The target was a heparinase II/III-like C-terminal domain-containing protein from Devosia.

Target sequence: MRFGDSVVIADSGLQQPKGFDGDAHAGALGFEFSHGSALIVGSCGPAPADMPESKPLFRQALAHSSATIDAEDAVPPAGKSGAITLESAEHTLSMATLGYAKRFGVEIERRLTLLAEGTTLVGQDRIVVTGKPQGVLAVRFHLAPGIKVRPTLGENIARLVLPNGSVWSFLWEGARFHDEDSVRQSAYLGFHRTRQLVLEADVVEGGEIAWIFTKDQ

Starting minibinder: MFSVEAVLRLLINSLIKYVEKYKKTKDEEYKRKIKKFYKIFLELMKKNGVDPSYYKEILYLVYEVIKN

A model of the two together, with the target as the first chain:
């Protein structure tokens, strides 16, 4: 979906473009987000062509900006896709995965909304109880290389300084926050170090994680 | 069905914080943040059919800061 200079790409995992080897389950709720020419949220990139044995690592849910329970890949029921589109409108996309229901007693739903001429992306990751809920939901955001993360102590906000000089704020509610190391692989230039943002919540409590990327002035 | 309540609560908490910081410091950076978050708050309510009267107190508080 597009709004202003912003593009959000959310993939069902039923179609895998050449050079994008994401697992269908991992891509079910995965997304990428860019503003202008700047990538903000991406993935770990494709597996290196000279290391084909690494493809499972780059296909796993953790290598994508997706939602996982207990760091496991989604496993959809036999004969079903990894993702279901719930809503598709001009600036809003909602999707769900059944791939955690058997093991963890829940479905995960994601809604992505572009606002303010694309200068704001709102996300909601909702826990839908379908059985006996258990585990830890983790929502991950693999940042483009060169973005610096500056959390504010005691507040649910982190400042993101992009290489082009733009500054964005990341805000959240309903989760524990941390950032940690990540990588992005490119076919020619190899690995680049980056960061990822992580939001965690106990599945047994239900509810949702709300989060916002917004461009500062 | 998605509810926007968690997102609206996040925005309200941020707005209250920035209003307090603006009143204490008069730093125009906080007023600009208030204006941005107020715009997002209104757009989100409109898109989701939320009645603004449920939030009239926070809307009034914010409007008094940014009307100038």
């Amino acid at each position: 979906m597009r709004f202003g200079d912003s593009v959000v790409i959310a993939d069902s995992g039923l179609q895998q473009p050449k050079g994008f080897d994401g697992d269908a389950h991992a891509g079910a709720l995965g997304f990428e987000f860019s503003h202008g020419s700047a990538l903000i949220v991406g993935s770990c990139g494709p597996a290196p062509a000279d290391m084909p044995e690494s493809k499972p690592l780059f296909r796993q849910a953790l290598a994508h900006s997706s939602a996982t329970i207990d760091a496991e890949d989604a496993v959809p029921p036999a004969g079903k896709s990894g993702a279901i589109t719930l809503e598709s409108a001009e600036h809003t996309l909602s999707m769900a995965t059944l791939g955690y229901a058997k093991r963890f007693g829940v479905e995960i739903e994601r809604r992505l909304t572009l606002l303010a001429e694309g200068t704001t992306l709102v996300g909601q990751d909702r826990i839908v109880v379908t059985g006996k809920p258990q585990g830890v939901l983790a929502v991950r955001f693999h940042l483009a290389p060169g973005i610096k993360v500056r959390p504010t102590l005691g507040e649910n906000i982190a400042r993101l300084v992009l290489p082009n000089g733009s500054v964005w704020s990341f805000l959240w509610e309903g989760a524990r926050f941390h950032d940690e190391d990540s990588v992005r692989q490119s076919a020619y230039l190899g690995f680049h170090r980056t960061r990822q943002l992580v939001l965690e919540a106990d599945v047994v409590e239900g509810g949702e994680i709300a989060w916002i990327f917004t461009k500062d002035q | 069905m998605f509810s926007v309540e968690a997102v609206l609560r996040l925005l309200i908490n941020s707005l209250i914080k920035y209003v307090e910081k603006y009143k204490k410091t008069k730093d125009e950076e906080y007023k600009r943040k208030i204006k941005k978050f107020y715009k997002i708050f209104l757009e989100l309510m409109k898109k989701n059919g939320v009645d603004p009267s449920y939030y009239k107190e926070i809307l009034y508080l914010v409007y008094e800061v940014i009307k100038n």

All structures and binding effects described here were computed, not measured.

## Variant 1

With A6D+R32F+K39A+N48V, predicted binding deteriorated sharply, and the starting design remained the incumbent. The variant could not be placed reliably on the target. Binder A6 had rested against target E208, so an aspartate there may have been repelled. The other mutations removed polar partners of target Q217, E117 and R111, and the blame could not be apportioned.

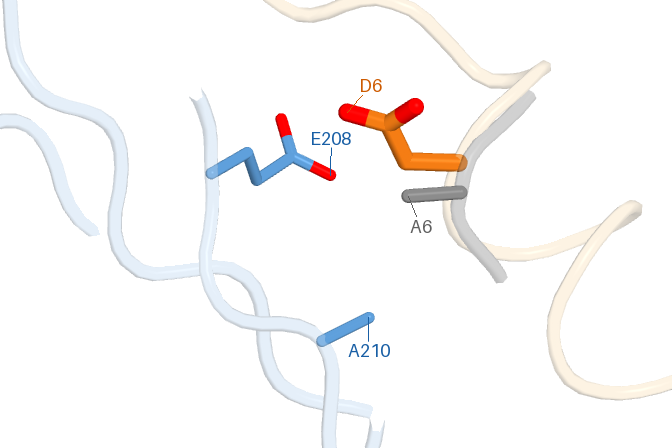
Binder mutation A6D beside target E208 and A210, with the old side chain gray, the new one orange and target residues blue. Throughout, dashed lines are the polar contacts of just the one model drawn; the description keeps to bonds found in a majority of the models.

## Variant 2

The effect of M1S+S14T was stronger predicted binding, and both were carried forward. Binder M1 had only grazed target R126, whereas S1 formed a backbone hydrogen bond with it. In the binder's first helix, T14 settled against target L171, which serine had hardly reached. Threonine's extra methyl plausibly suited that leucine, though neither mutation was tested alone.

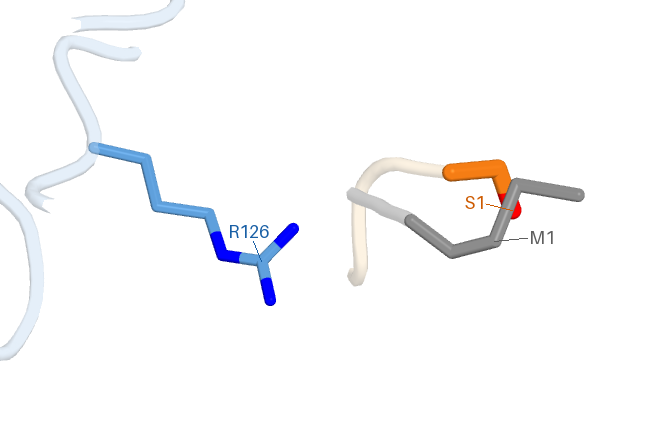
Binder mutation M1S beside target R126.

## Variant 3

My read on V4T was no real difference in predicted affinity, so the incumbent stayed. Valine and threonine both merely brushed target R111 and Q124. With so little contact, trading a methyl for a hydroxyl probably mattered little.

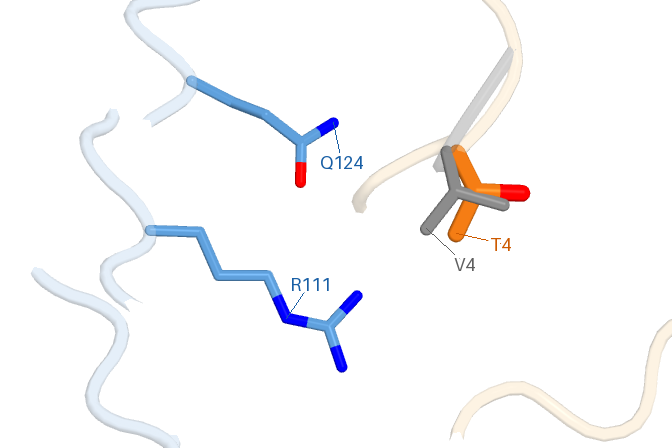
Binder mutation V4T near target R111 and Q124.

## Variant 4

Carrying L10K, the binder was expected to bind far less strongly, and the mutation was dropped. Binder L10 had nestled among target L171, W172, E173, A210 and I212. Lysine found hydrogen bonds to the backbone of target E155 and N156 but gave up A210 and I212. Those bonds presumably could not repay the lost packing and the cost of bringing a charge into a largely nonpolar site.

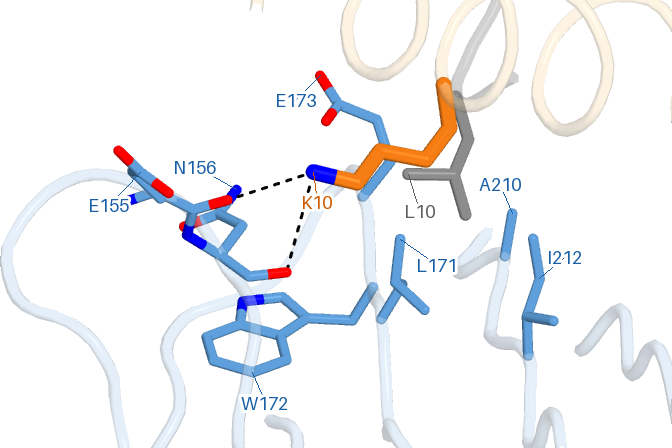
Binder mutation L10K with target E155, N156, L171, W172, E173, A210 and I212.

## Variant 5

Following F2I, the target was predicted to be bound better, making this the incumbent. Binder F2 had spread across target S94, E109, R110, R111, Q124 and R126; isoleucine covered a smaller patch of L86, E109 and R111. Meanwhile binder V4 gained contact with target R111, and binder A6 with target Q124. The smaller side chain may have let the start of the helix seat more closely.

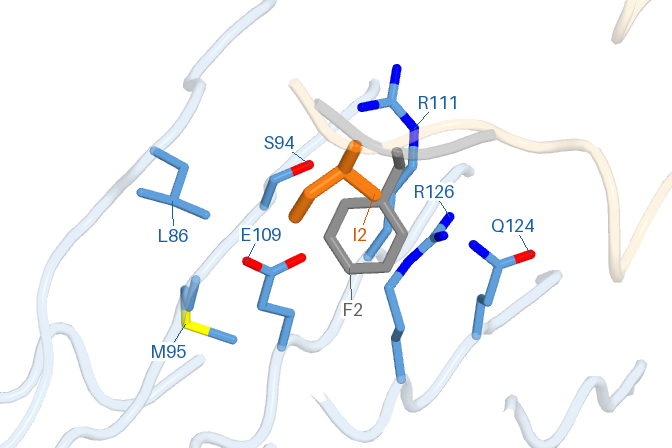
Binder mutation F2I among target L86, S94, E109, R111, Q124 and R126.

## Variant 6

With S3Y+V4N+L10Y+E43L, modelled binding fell far below that of the incumbent, which was retained. No dependable complex emerged. Tyrosine may have been too bulky or polar for binder L10's site by target W172, A210 and I212. Leucine also could not reproduce binder E43's hydrogen bond to the backbone of target A116, so there were several suspects.

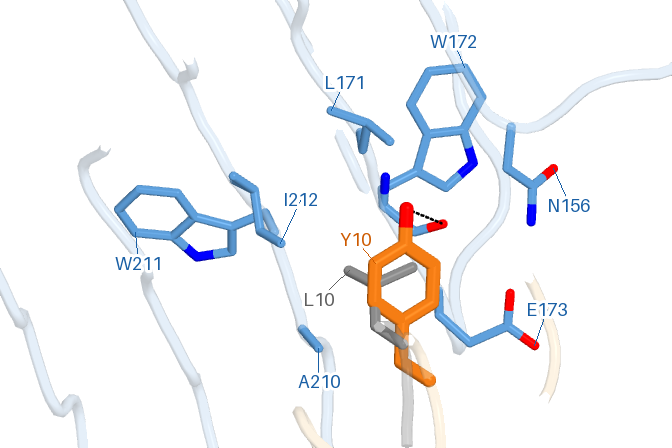
Binder mutation L10Y near target L171, W172, E173, A210 and I212.

## Variant 7

The effect of A6L+N13K+K17F+I40V was stronger computed binding, and all four mutations were kept. Binder L6 left target Q124 and lay across E173, E208, I209 and A210. Binder K13 turned a hydrogen bond with target E173 into a salt bridge, and F17 leaned on target E155 and I157, where lysine had made no lasting contact. In the binder's second helix, V40 still met target T120. Broader nonpolar contact and charge pairing could both have helped, but their shares were inseparable.

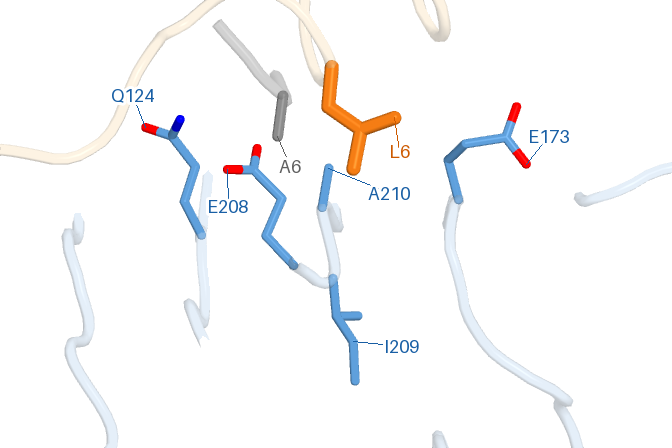
Binder mutation A6L with target Q124, E173, E208, I209 and A210.

## Variant 8

I read L6W+T14V+F17S+K36Q as a large loss of predicted affinity; the incumbent stood. The variant's placement was uncertain, leaving only the old contacts as clues. Tryptophan might have overfilled binder L6's site, while serine removed the ring lying against target I157. Binder K36's hydrogen bonds to target T119 and the K215 backbone were also at risk.

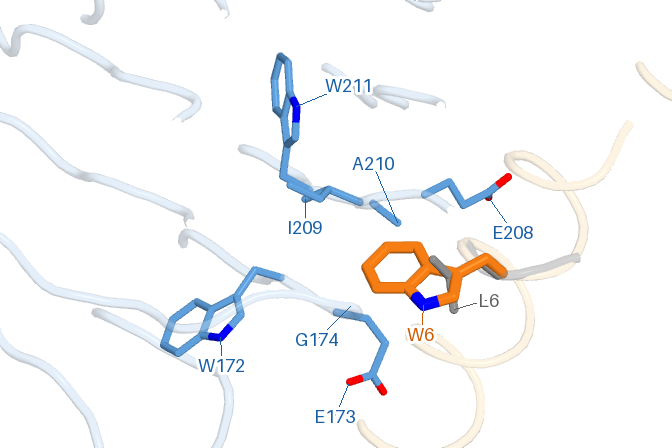
Binder mutation L6W, overlaid on the earlier design's pose, near target E173, E208, I209 and A210.

## Variant 9

Given S3T+V40L, the binder was expected to bind less strongly, and neither mutation was kept. Binder T3 preserved the backbone hydrogen bond to target Q124, and L40 still rested on target T120. Nearby contacts shifted, with binder K36 trading its bond to target T119 for contact with T214. Leucine's shape may have nudged the second helix, but the contacts offered no clear explanation.

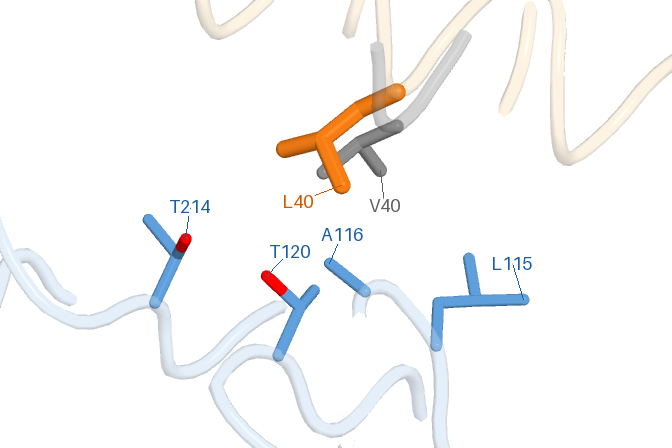
Binder mutation V40L among target L115, A116, T120 and T214.

## Variant 10

After I2D+K33Q+K36Y+E43Y, the target was predicted to be bound far worse than by the incumbent, which stayed. There was no trustworthy structure to inspect. Aspartate at binder position 2 would have put a negative charge near target E109, and K33Q removed a salt bridge to target D216. The tyrosines replaced side chains that had hydrogen-bonded to the target backbone. Any of these could have contributed.

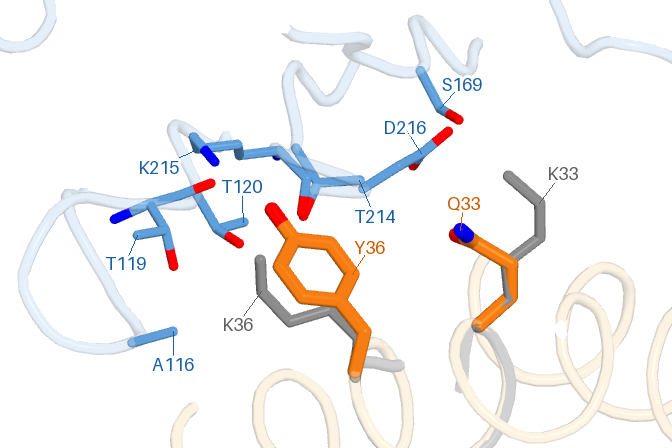
Binder mutations K36Y and K33Q, overlaid on the earlier design's pose, near target T119, S169, K215 and D216.

## Variant 11

With V7A, computed binding deteriorated severely, so valine was retained. Binder V7 had sat against target V122 and Q124, whereas alanine scarcely reached the surface. The binder shifted: its S3 moved onto target T113 and V122, and its I2 lost target E109, R110 and Q124. So much disruption from removing two methyl groups suggested that valine held the helix in register on the target's strands.

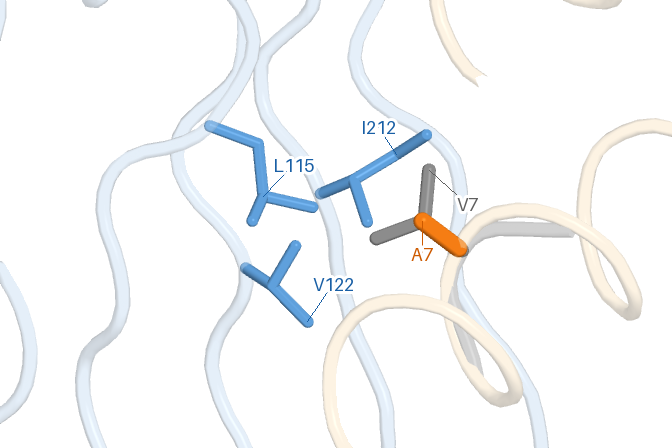
Binder mutation V7A near target L115, V122 and I212, with the old binder overlaid on the new pose.

## Variant 12

The effect of T14G+V19I+K33M+K56R was much weaker predicted binding, and the set was discarded. Binder G14 all but lost target L171, and glycine also tends to destabilize helices. Binder M33 still touched target D216 but could not form the salt bridge. Binder positions 19 and 56 made no consistent target contact before or after, making the other two mutations the likelier causes.

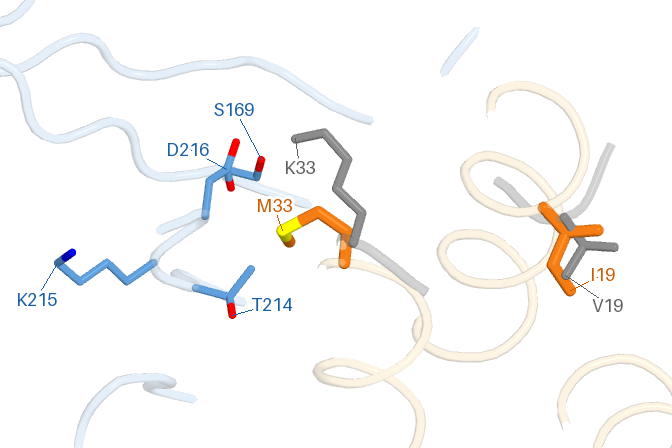
Binder mutations K33M and V19I, with target S169, T214, K215 and D216.

## Variant 13

My read on F37L+K39Q was a gain in predicted affinity, and this became the incumbent. Binder L37 kept target L171 but let go of T214; binder Q39 stayed against target A116 without the old salt bridge to E117. These local losses did not explain the improvement. Binder L10 regained target A210, so the first helix may have seated better.

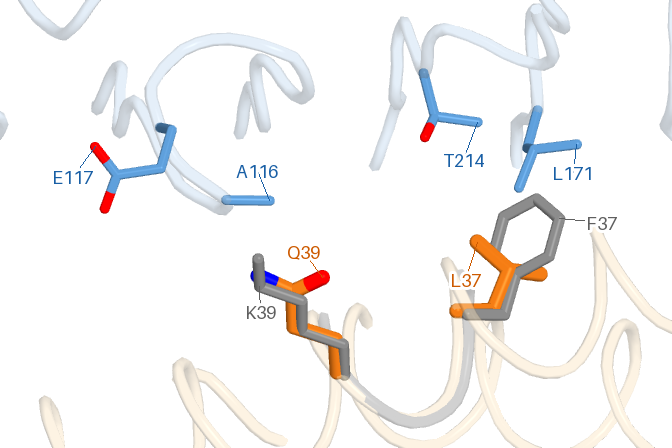
Binder mutations F37L and K39Q with target A116, E117, L171 and T214.

## Variant 14

Bearing S3Y+V4Q+L10Y+V40W, the binder was expected to bind much less strongly, leaving the incumbent in place. Its position on the target could not be resolved. Three large aromatics had arrived where smaller binder residues met target Q124, the patch around A210, and T120, so crowding was plausible. L10Y again accompanied a large loss, without having been isolated.

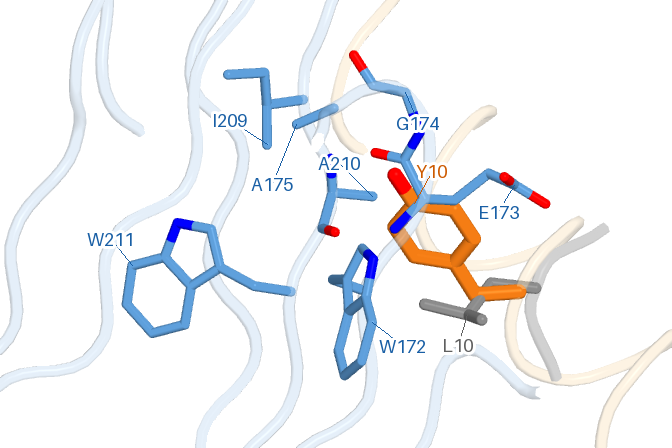
Binder mutation L10Y, overlaid on the earlier design's pose, near target W172, E173 and A210.

## Variant 15

Following V4T+V7A, the target was predicted to be bound far worse, and the pair was rejected. No reliable arrangement of the complex was found. Since V4T alone had been neutral and V7A alone very damaging in earlier incumbents, the probable cause was losing binder V7's fit against target V122 and Q124.

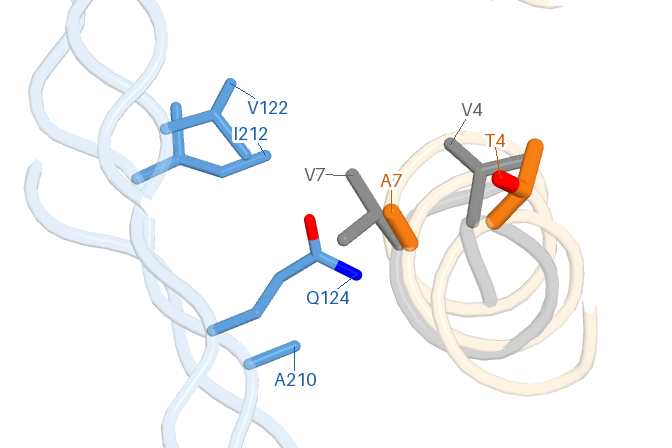
Binder mutations V7A and V4T, overlaid on the earlier design's pose, near target V122, Q124, A210 and I212.

## The resulting design

The best design was variant 13, with far better predicted binding than the start. It carried M1S+F2I+A6L+N13K+S14T+K17F+F37L+K39Q+I40V.

Final sequence: SISVELVLRLLIKTLIFYVEKYKKTKDEEYKRKIKKLYQVFLELMKKNGVDPSYYKEILYLVYEVIKN

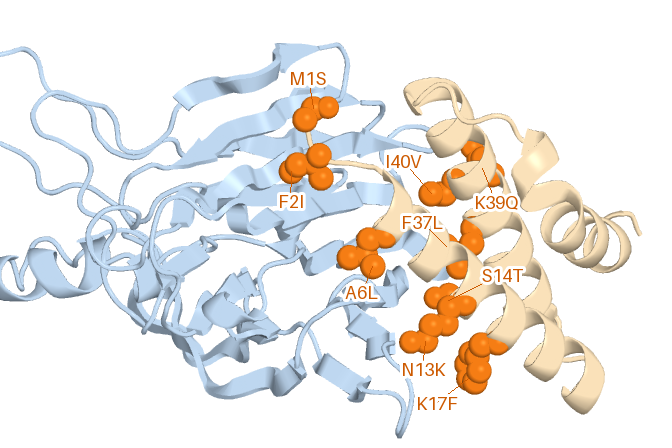
The final complex, with the target pale blue, the binder pale orange and side chains that differ from the start as orange spheres.

## What this target wants

The predictions favored medium-sized aliphatic side chains against the target's strands. Single mutations gave the clearest support to binder I2 by target E109 and R111, binder V7 on target V122 and Q124, and binder L10 among target L171, W172, A210 and I212.

Support elsewhere came from grouped mutations. These favored binder L6 by target A210, binder T14 and L37 on target L171, and an aromatic binder F17 on target I157. Binder lysines 13 and 33 paired with acidic target E173 and D216, binder K36 and E43 hydrogen-bonded to the target backbone, and a compact binder V40 covered target T120. Binder position 4 tolerated threonine, and the salt bridge at 39 appeared dispensable.

Above all, the predictions argued against shrinking binder V7 or putting a lysine's charge at position 10. More tentatively, they disfavored acids at binder positions 2 and 6, glycine at 14, and bulky aromatics at 3, 6, 10 and 40.